Mutations in a helical minibinder against a SiaC family protein

The target was a SiaC family regulatory phosphoprotein domain-containing protein from Bacteroidota. Its binding site was mostly helical, with an adjoining loop.

Target sequence: MDNLLIEGTINTPKIDFNATTNLLKIWGRSIPEHPINFYKPIENWLDTYITTSPEEITLEIYLDYLNTHSTECMYILLKKLANYQSTLSKNVKVVWLYDEDDEDMESMGEDISDIVKLPIELKTL

Starting binder, 66 residues: SEAQRREDARLLRASQARLQSLQDLIARTGRAGGESELAPRLIELLQRAIVRTKQKIAEYRARLAQ

This is the structural model for those sequences.
Amino acid sequence: MDNLLIEGTINTPKIDFNATTNLLKIWGRSIPEHPINFYKPIENWLDTYITTSPEEITLEIYLDYLNTHSTECMYILLKKLANYQSTLSKNVKVVWLYDEDDEDMESMGEDISDIVKLPIELKTL
Amino acid sequence: SEAQRREDARLLRASQARLQSLQDLIARTGRAGGESELAPRLIELLQRAIVRTKQKIAEYRARLAQ
């Protein structure tokens, strides 16, 4: 299946999902004007990718800001990965990257880890 | 400094807008209810974000009151 590359903008993150290496990256800032429209192709790609039954998935997320509607969209993406791991016993690793002085993003990563039930590694850049 | 006070005022306004957005999303998500496992977990995540946002609002207000 094809990789997904969406270039970042000042208001939307870069998406670099590589189905060959199983390394999925979301990097930047997420305040899209139309969050559902921005995230829909990403959700569709992920649904298709899961059907290829990858044994290991690594998702790296770095966001210096995440607005409220993007939080909902991010939760949906991470829940898909959690369900995939739990129902098919696959290895899913999430790395949540944040700036050292960004307490809000650190706390968001901690909350997501508790709520979504994925092994999430919290790392400073 | 005056620059720090202007930044804190900006952060306060942004935090207040974020709080309103979080509360609105929780209200919409609770009404939808169709994905029961998704909605309760999402609501819990948003509630934690509300607590953090309220704490930031209190912090900025305290700094601006000095």

The site included target loop residues Tyr65 to Asn67 and helical surfaces from Thr68 to Lys79 and Asp104 to Val116. All structures and binding effects described here were computed, not measured. Each mutant was compared with the parent sequence, the best design up to that point, and only improvements were carried forward.

1. Leu22Gln left the binder stronger in predicted affinity and entered the parent sequence. Both side chains rested against target Thr68 from helix 1, and neighbouring binder Ser21 lost its hydrogen bond to that residue. An amide may suit the polar threonine better, but the contacts did not explain the gain.

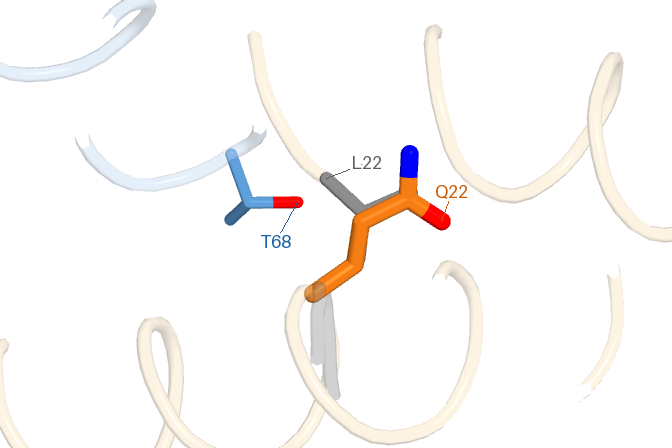
Leu22Gln beside target Thr68, with the old side chain gray, the new one orange and the target residue blue. Throughout, dashed lines are the polar contacts of just the one model drawn; only those that persist from model to model count as bonds in the text.

2. With Leu42His installed, the binder was predicted to be far inferior. The leucine, on helix 2, had packed against target Glu72 and Tyr75, whereas the mutant could not be placed reliably on the target. A rigid, polar ring was probably a poor substitute for that nonpolar packing.

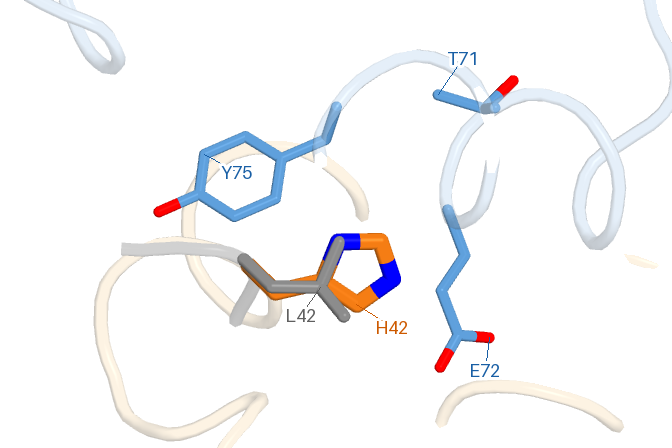
Leu42His with target Thr71, Glu72 and Tyr75.

3. Arg52Lys was classed as strongly affinity-lowering in the predictions. This helix 2 arginine had lain against target Ser107 and formed a salt bridge with Asp111. Lysine kept the charge but gave no dependable model of the complex, suggesting that arginine's reach or its broad, hydrogen-bonding guanidinium group mattered.

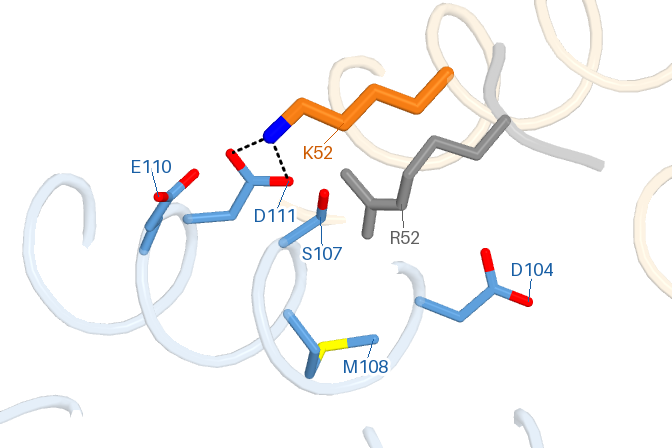
Arg52Lys among target Asp104, Ser107 and Asp111.

4. The Arg18Lys mutant was expected to bind about as avidly as the parent sequence. On helix 1, arginine had hydrogen-bonded to target Tyr65 and the backbone of Leu66. Lysine only grazed these residues, while binder Ser21 regained its bond to target Thr68. The arginine's bonds thus appeared dispensable, or their loss was offset.

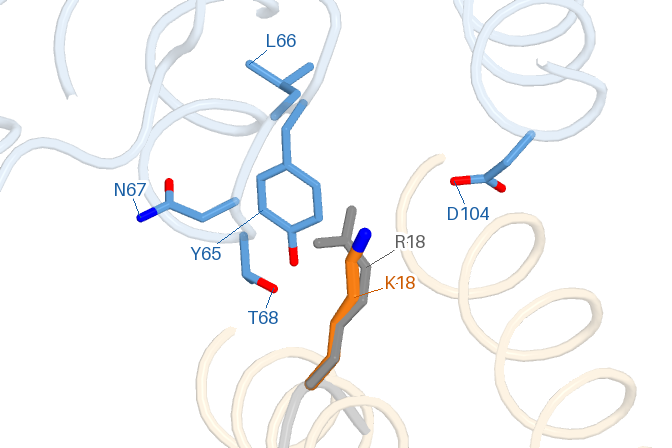
Arg18Lys near target Tyr65, Leu66, Thr68 and Asp104.

5. Lys56Tyr came out as a heavy loser for predicted binding. The helix 2 lysine had only brushed target Asp104, yet the mutant had no reliable bound arrangement. Either the lost charge or the bulky ring could have been responsible.

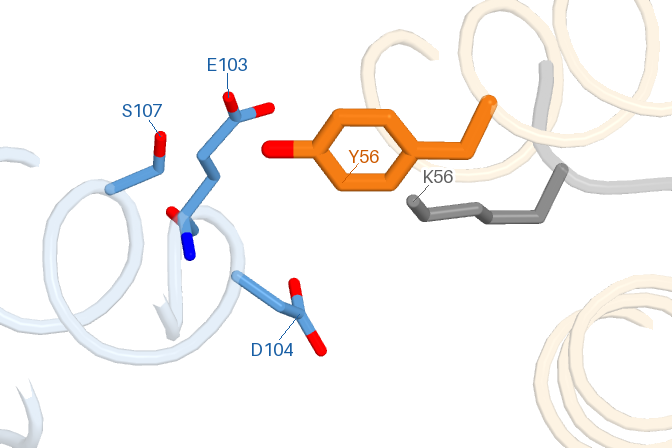
Lys56Tyr with target Glu103, Asp104 and Ser107.

6. When Arg52Met was put into the binder, computed affinity fell sharply. Methionine is long and flexible but cannot replace the salt bridge to target Asp111. No trustworthy complex emerged, so a long side chain alone seemed insufficient.

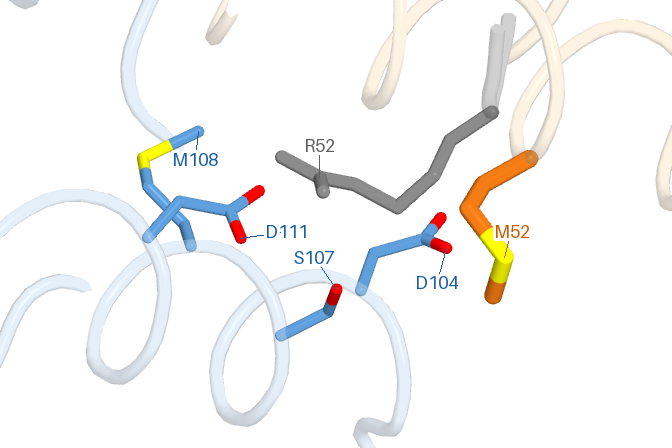
Arg52Met among target Asp104, Ser107, Met108 and Asp111.

7. Arg18Ile left the binder weaker in the modelling. The hydrogen bonds to target Tyr65 and Leu66 disappeared, and binder Ser21 traded packing against target Thr68 for a hydrogen bond. Since lysine had lost the same loop bonds without penalty, position 18 probably favored a long, positive side chain over a short, branched one.

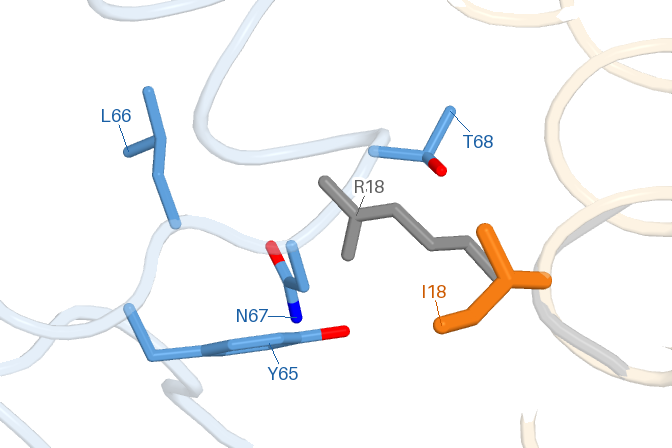
Arg18Ile beside target Tyr65, Leu66, Asn67 and Thr68.

8. With Lys56Ile installed, the binder proved far inferior in the predictions. The light contact with target Asp104 gave way to an uncertain binding geometry. Isoleucine is smaller than tyrosine, so their shared lack of charge became a likelier explanation than ring bulk.

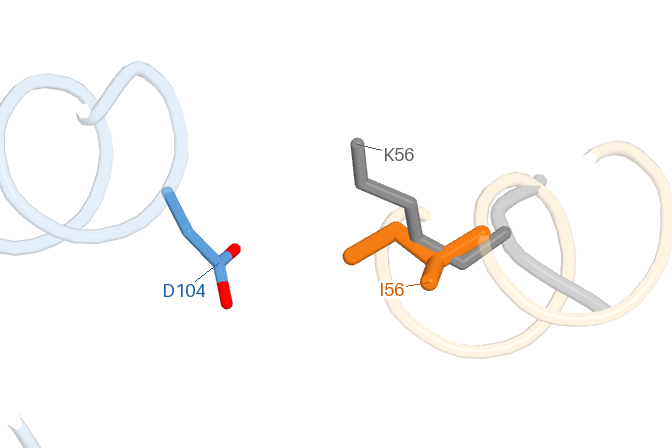
Lys56Ile near target Asp104.

9. Lys56Gln was predicted to be strongly affinity-lowering. Glutamine skimmed target Asp104 much as lysine had. Elsewhere, binder Arg18 exchanged its bond to target Tyr65 for a salt bridge with Asp104, binder Ser21 stopped packing against target Thr68, and binder Arg28 lost its bridge to target Glu72. All three neutral replacements had fared badly, suggesting that Lys56 supplied attraction to the target's acidic Glu103 and Asp104, which needs no close packing.

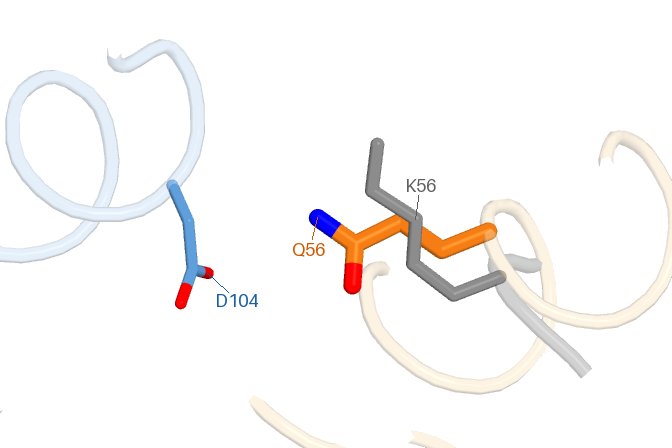
Lys56Gln near target Asp104.

10. The Glu44Phe mutant was expected to bind less avidly than the parent sequence. Both residues met target Ile115 from helix 2. Binder Arg18 and Leu45 gained packing, but binder Ser21, Arg41 and Leu42 lost theirs against target Thr68, Ile115 and Tyr75, respectively. The ring may have shifted the wider fit unfavorably.

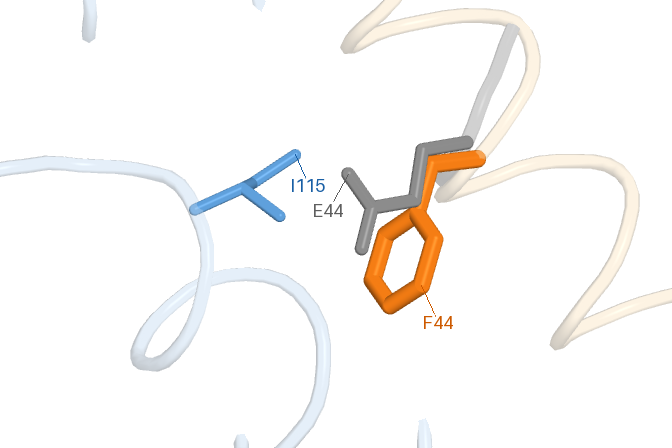
Glu44Phe beside target Ile115.

11. Arg28Phe was a loser for modelled binding, by a wide margin. The helix 1 arginine had formed a salt bridge with target Glu72, while phenylalanine found no lasting contact. A large nonpolar ring presumably suited this charged edge poorly.

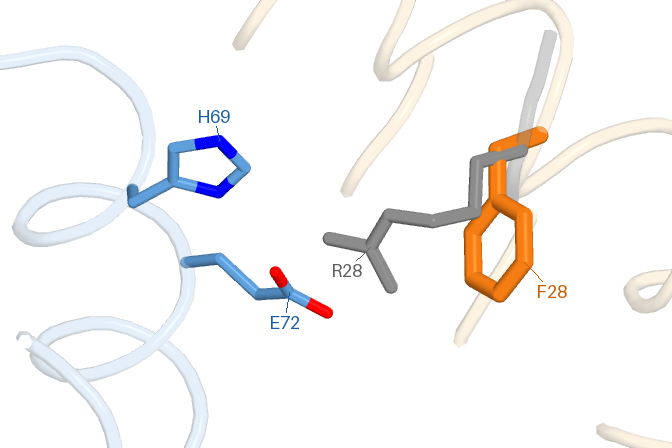
Arg28Phe with target His69 and Glu72.

12. When Leu46Glu went into the binder, predicted affinity dropped steeply. Both residues lay on helix 2 in only faint contact with target Thr68 and Thr71, and binder Ser21 lost its packing against Thr68. These small changes hardly explained the result; a charge here may have disturbed the packing between the binder's own helices.

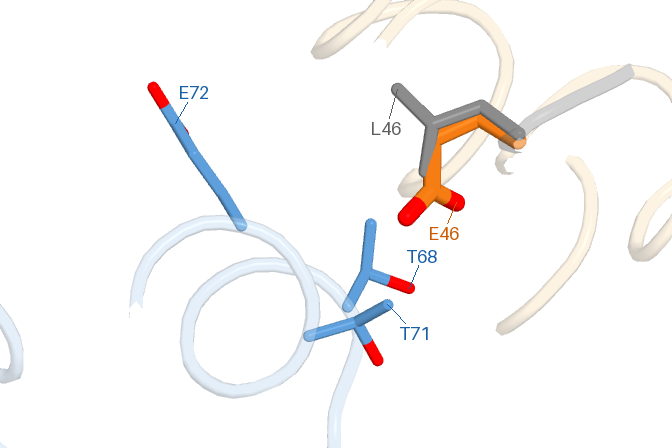
Leu46Glu near target Thr68, Thr71 and Glu72.

13. Gln22Thr left the binder with weaker predicted affinity. Threonine hydrogen-bonded to target Thr68 where glutamine had packed, and binder Arg28 lost its bridge to target Glu72. An added hydrogen bond was therefore no guarantee of improvement. Glutamine may have outperformed both leucine and threonine by combining reach with polarity.

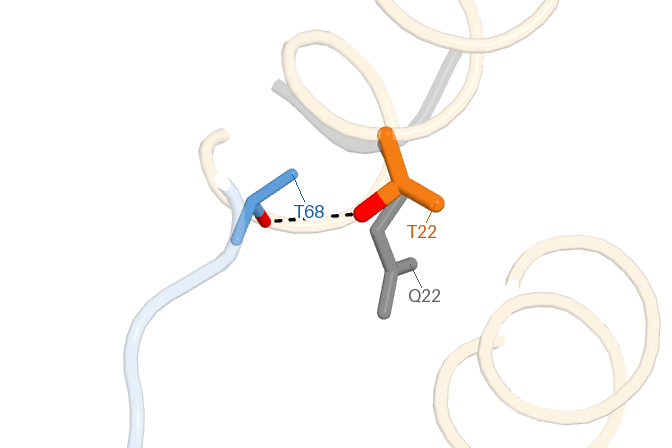
Gln22Thr beside target Thr68.

14. With Arg41Ala installed, the binder was computed to be roughly equivalent. The helix 2 arginine had packed against target Tyr75 and Ile115 but sat near the like charge of Lys117. Alanine kept only the Tyr75 contact, while binder Leu45 reached target Met108. Relief from repulsion may have balanced the lost packing.

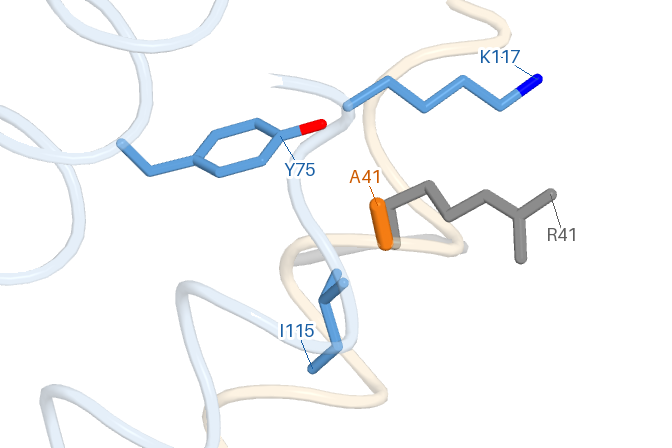
Arg41Ala with target Tyr75, Ile115 and Lys117.

15. Arg52His was classed as strongly affinity-lowering in the modelling. Histidine still touched target Ser107 but made no salt bridge to Asp111, and binder Ser21 lost its packing against target Thr68. A bridge from binder Lys56 to target Glu103 did not compensate. Together with lysine and methionine, this pointed to a need for arginine's shape as well as its charge.

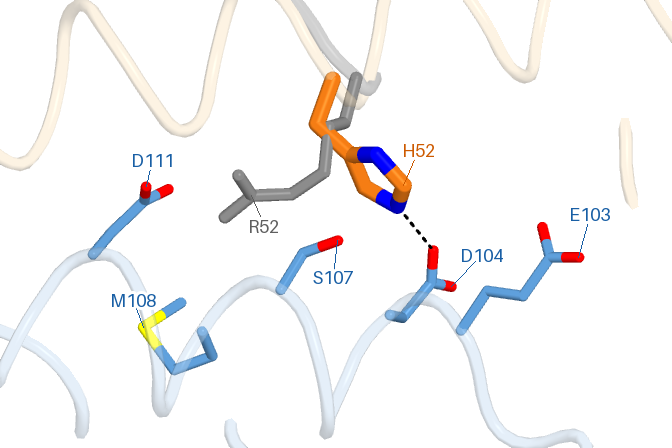
Arg52His among target Glu103, Asp104, Ser107 and Asp111.

16. The Leu38Arg mutant was expected to bind more avidly and became the parent sequence. On helix 2, leucine had packed against target Tyr75 and Lys79, with a backbone hydrogen bond to Tyr75; arginine instead lay against Tyr75 and Ile76. Its long side chain may have fitted that surface better. Binder Lys56 settled against target Asp104, while binder Arg41 lost its packing against target Ile115. Binder Arg28 also lost its bridge to target Glu72, so that bridge seemed inessential.

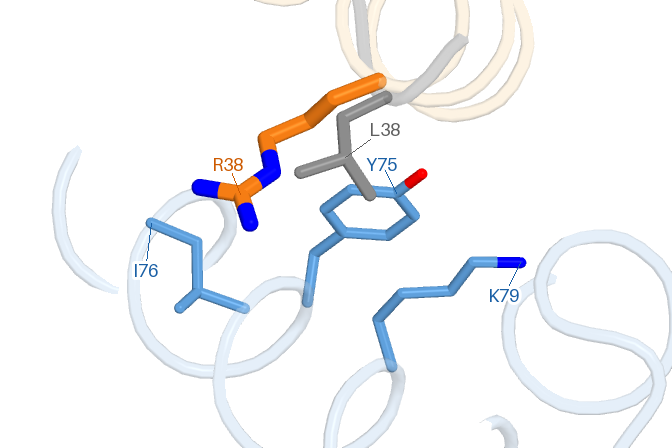
Leu38Arg with target Tyr75, Ile76 and Lys79.

17. Arg41Glu was a winner for predicted binding and was kept. Arginine had touched target Tyr75 and hydrogen-bonded to the Ile115 backbone, but now sat near positive Lys79. Glutamate formed a salt bridge with that lysine, hydrogen-bonded to Tyr75, and packed against Tyr75 and Ile115. Binder Glu37 also paired with target Lys79, and binder Leu45 gained contact with target Thr71 and Met108, although binder Lys56 eased off target Asp104. Alanine had been neutral in the earlier parent, so creating attraction probably mattered more than simply removing repulsion.

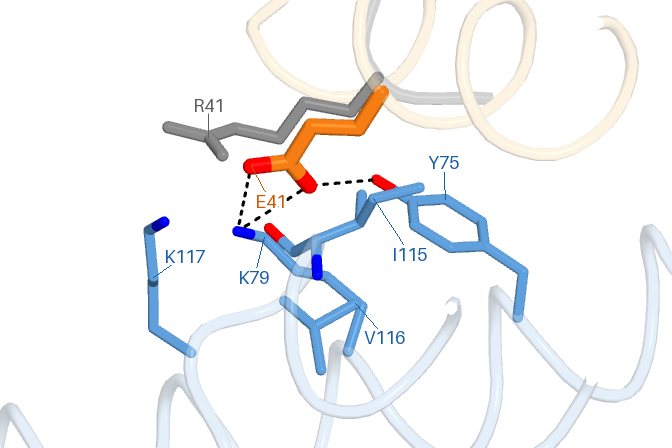
Arg41Glu with target Tyr75, Lys79, Ile115 and Lys117.

The best design carried Leu22Gln/Leu38Arg/Arg41Glu and was predicted to bind far better than the starting binder.

Final sequence: SEAQRREDARLLRASQARLQSQQDLIARTGRAGGESERAPELIELLQRAIVRTKQKIAEYRARLAQ

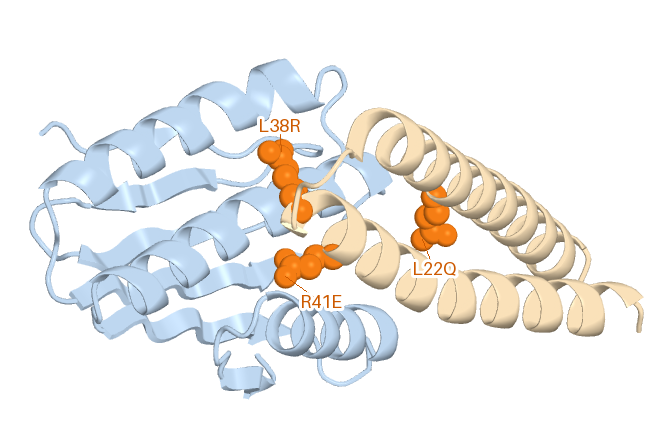
The final complex, with the target pale blue, the binder pale orange and the Leu22Gln/Leu38Arg/Arg41Glu side chains as orange spheres.

The predictions favored a binder whose charges matched the target patch by patch. The acidic region called for positive side chains: binder Arg52 paired with target Asp104 and Asp111, with binder Lys56 nearby. Binder Arg48, though never varied, bridged to target Asp111 and Asp114. Near target Lys79 the preference reversed, favoring glutamate at binder position 41 alongside Glu37.

Between these patches, binder Leu42 and Arg38 packed against target Tyr75, and the untested binder Leu45 covered target Met108, Ile112 and Ile115. On helix 1, the predictions favored glutamine at position 22 and either arginine or lysine at 18. They disfavored replacing Arg52, even with lysine, removing the charge at 56, putting histidine at 42 or glutamate at 46, and adding phenylalanine at 28 or 44.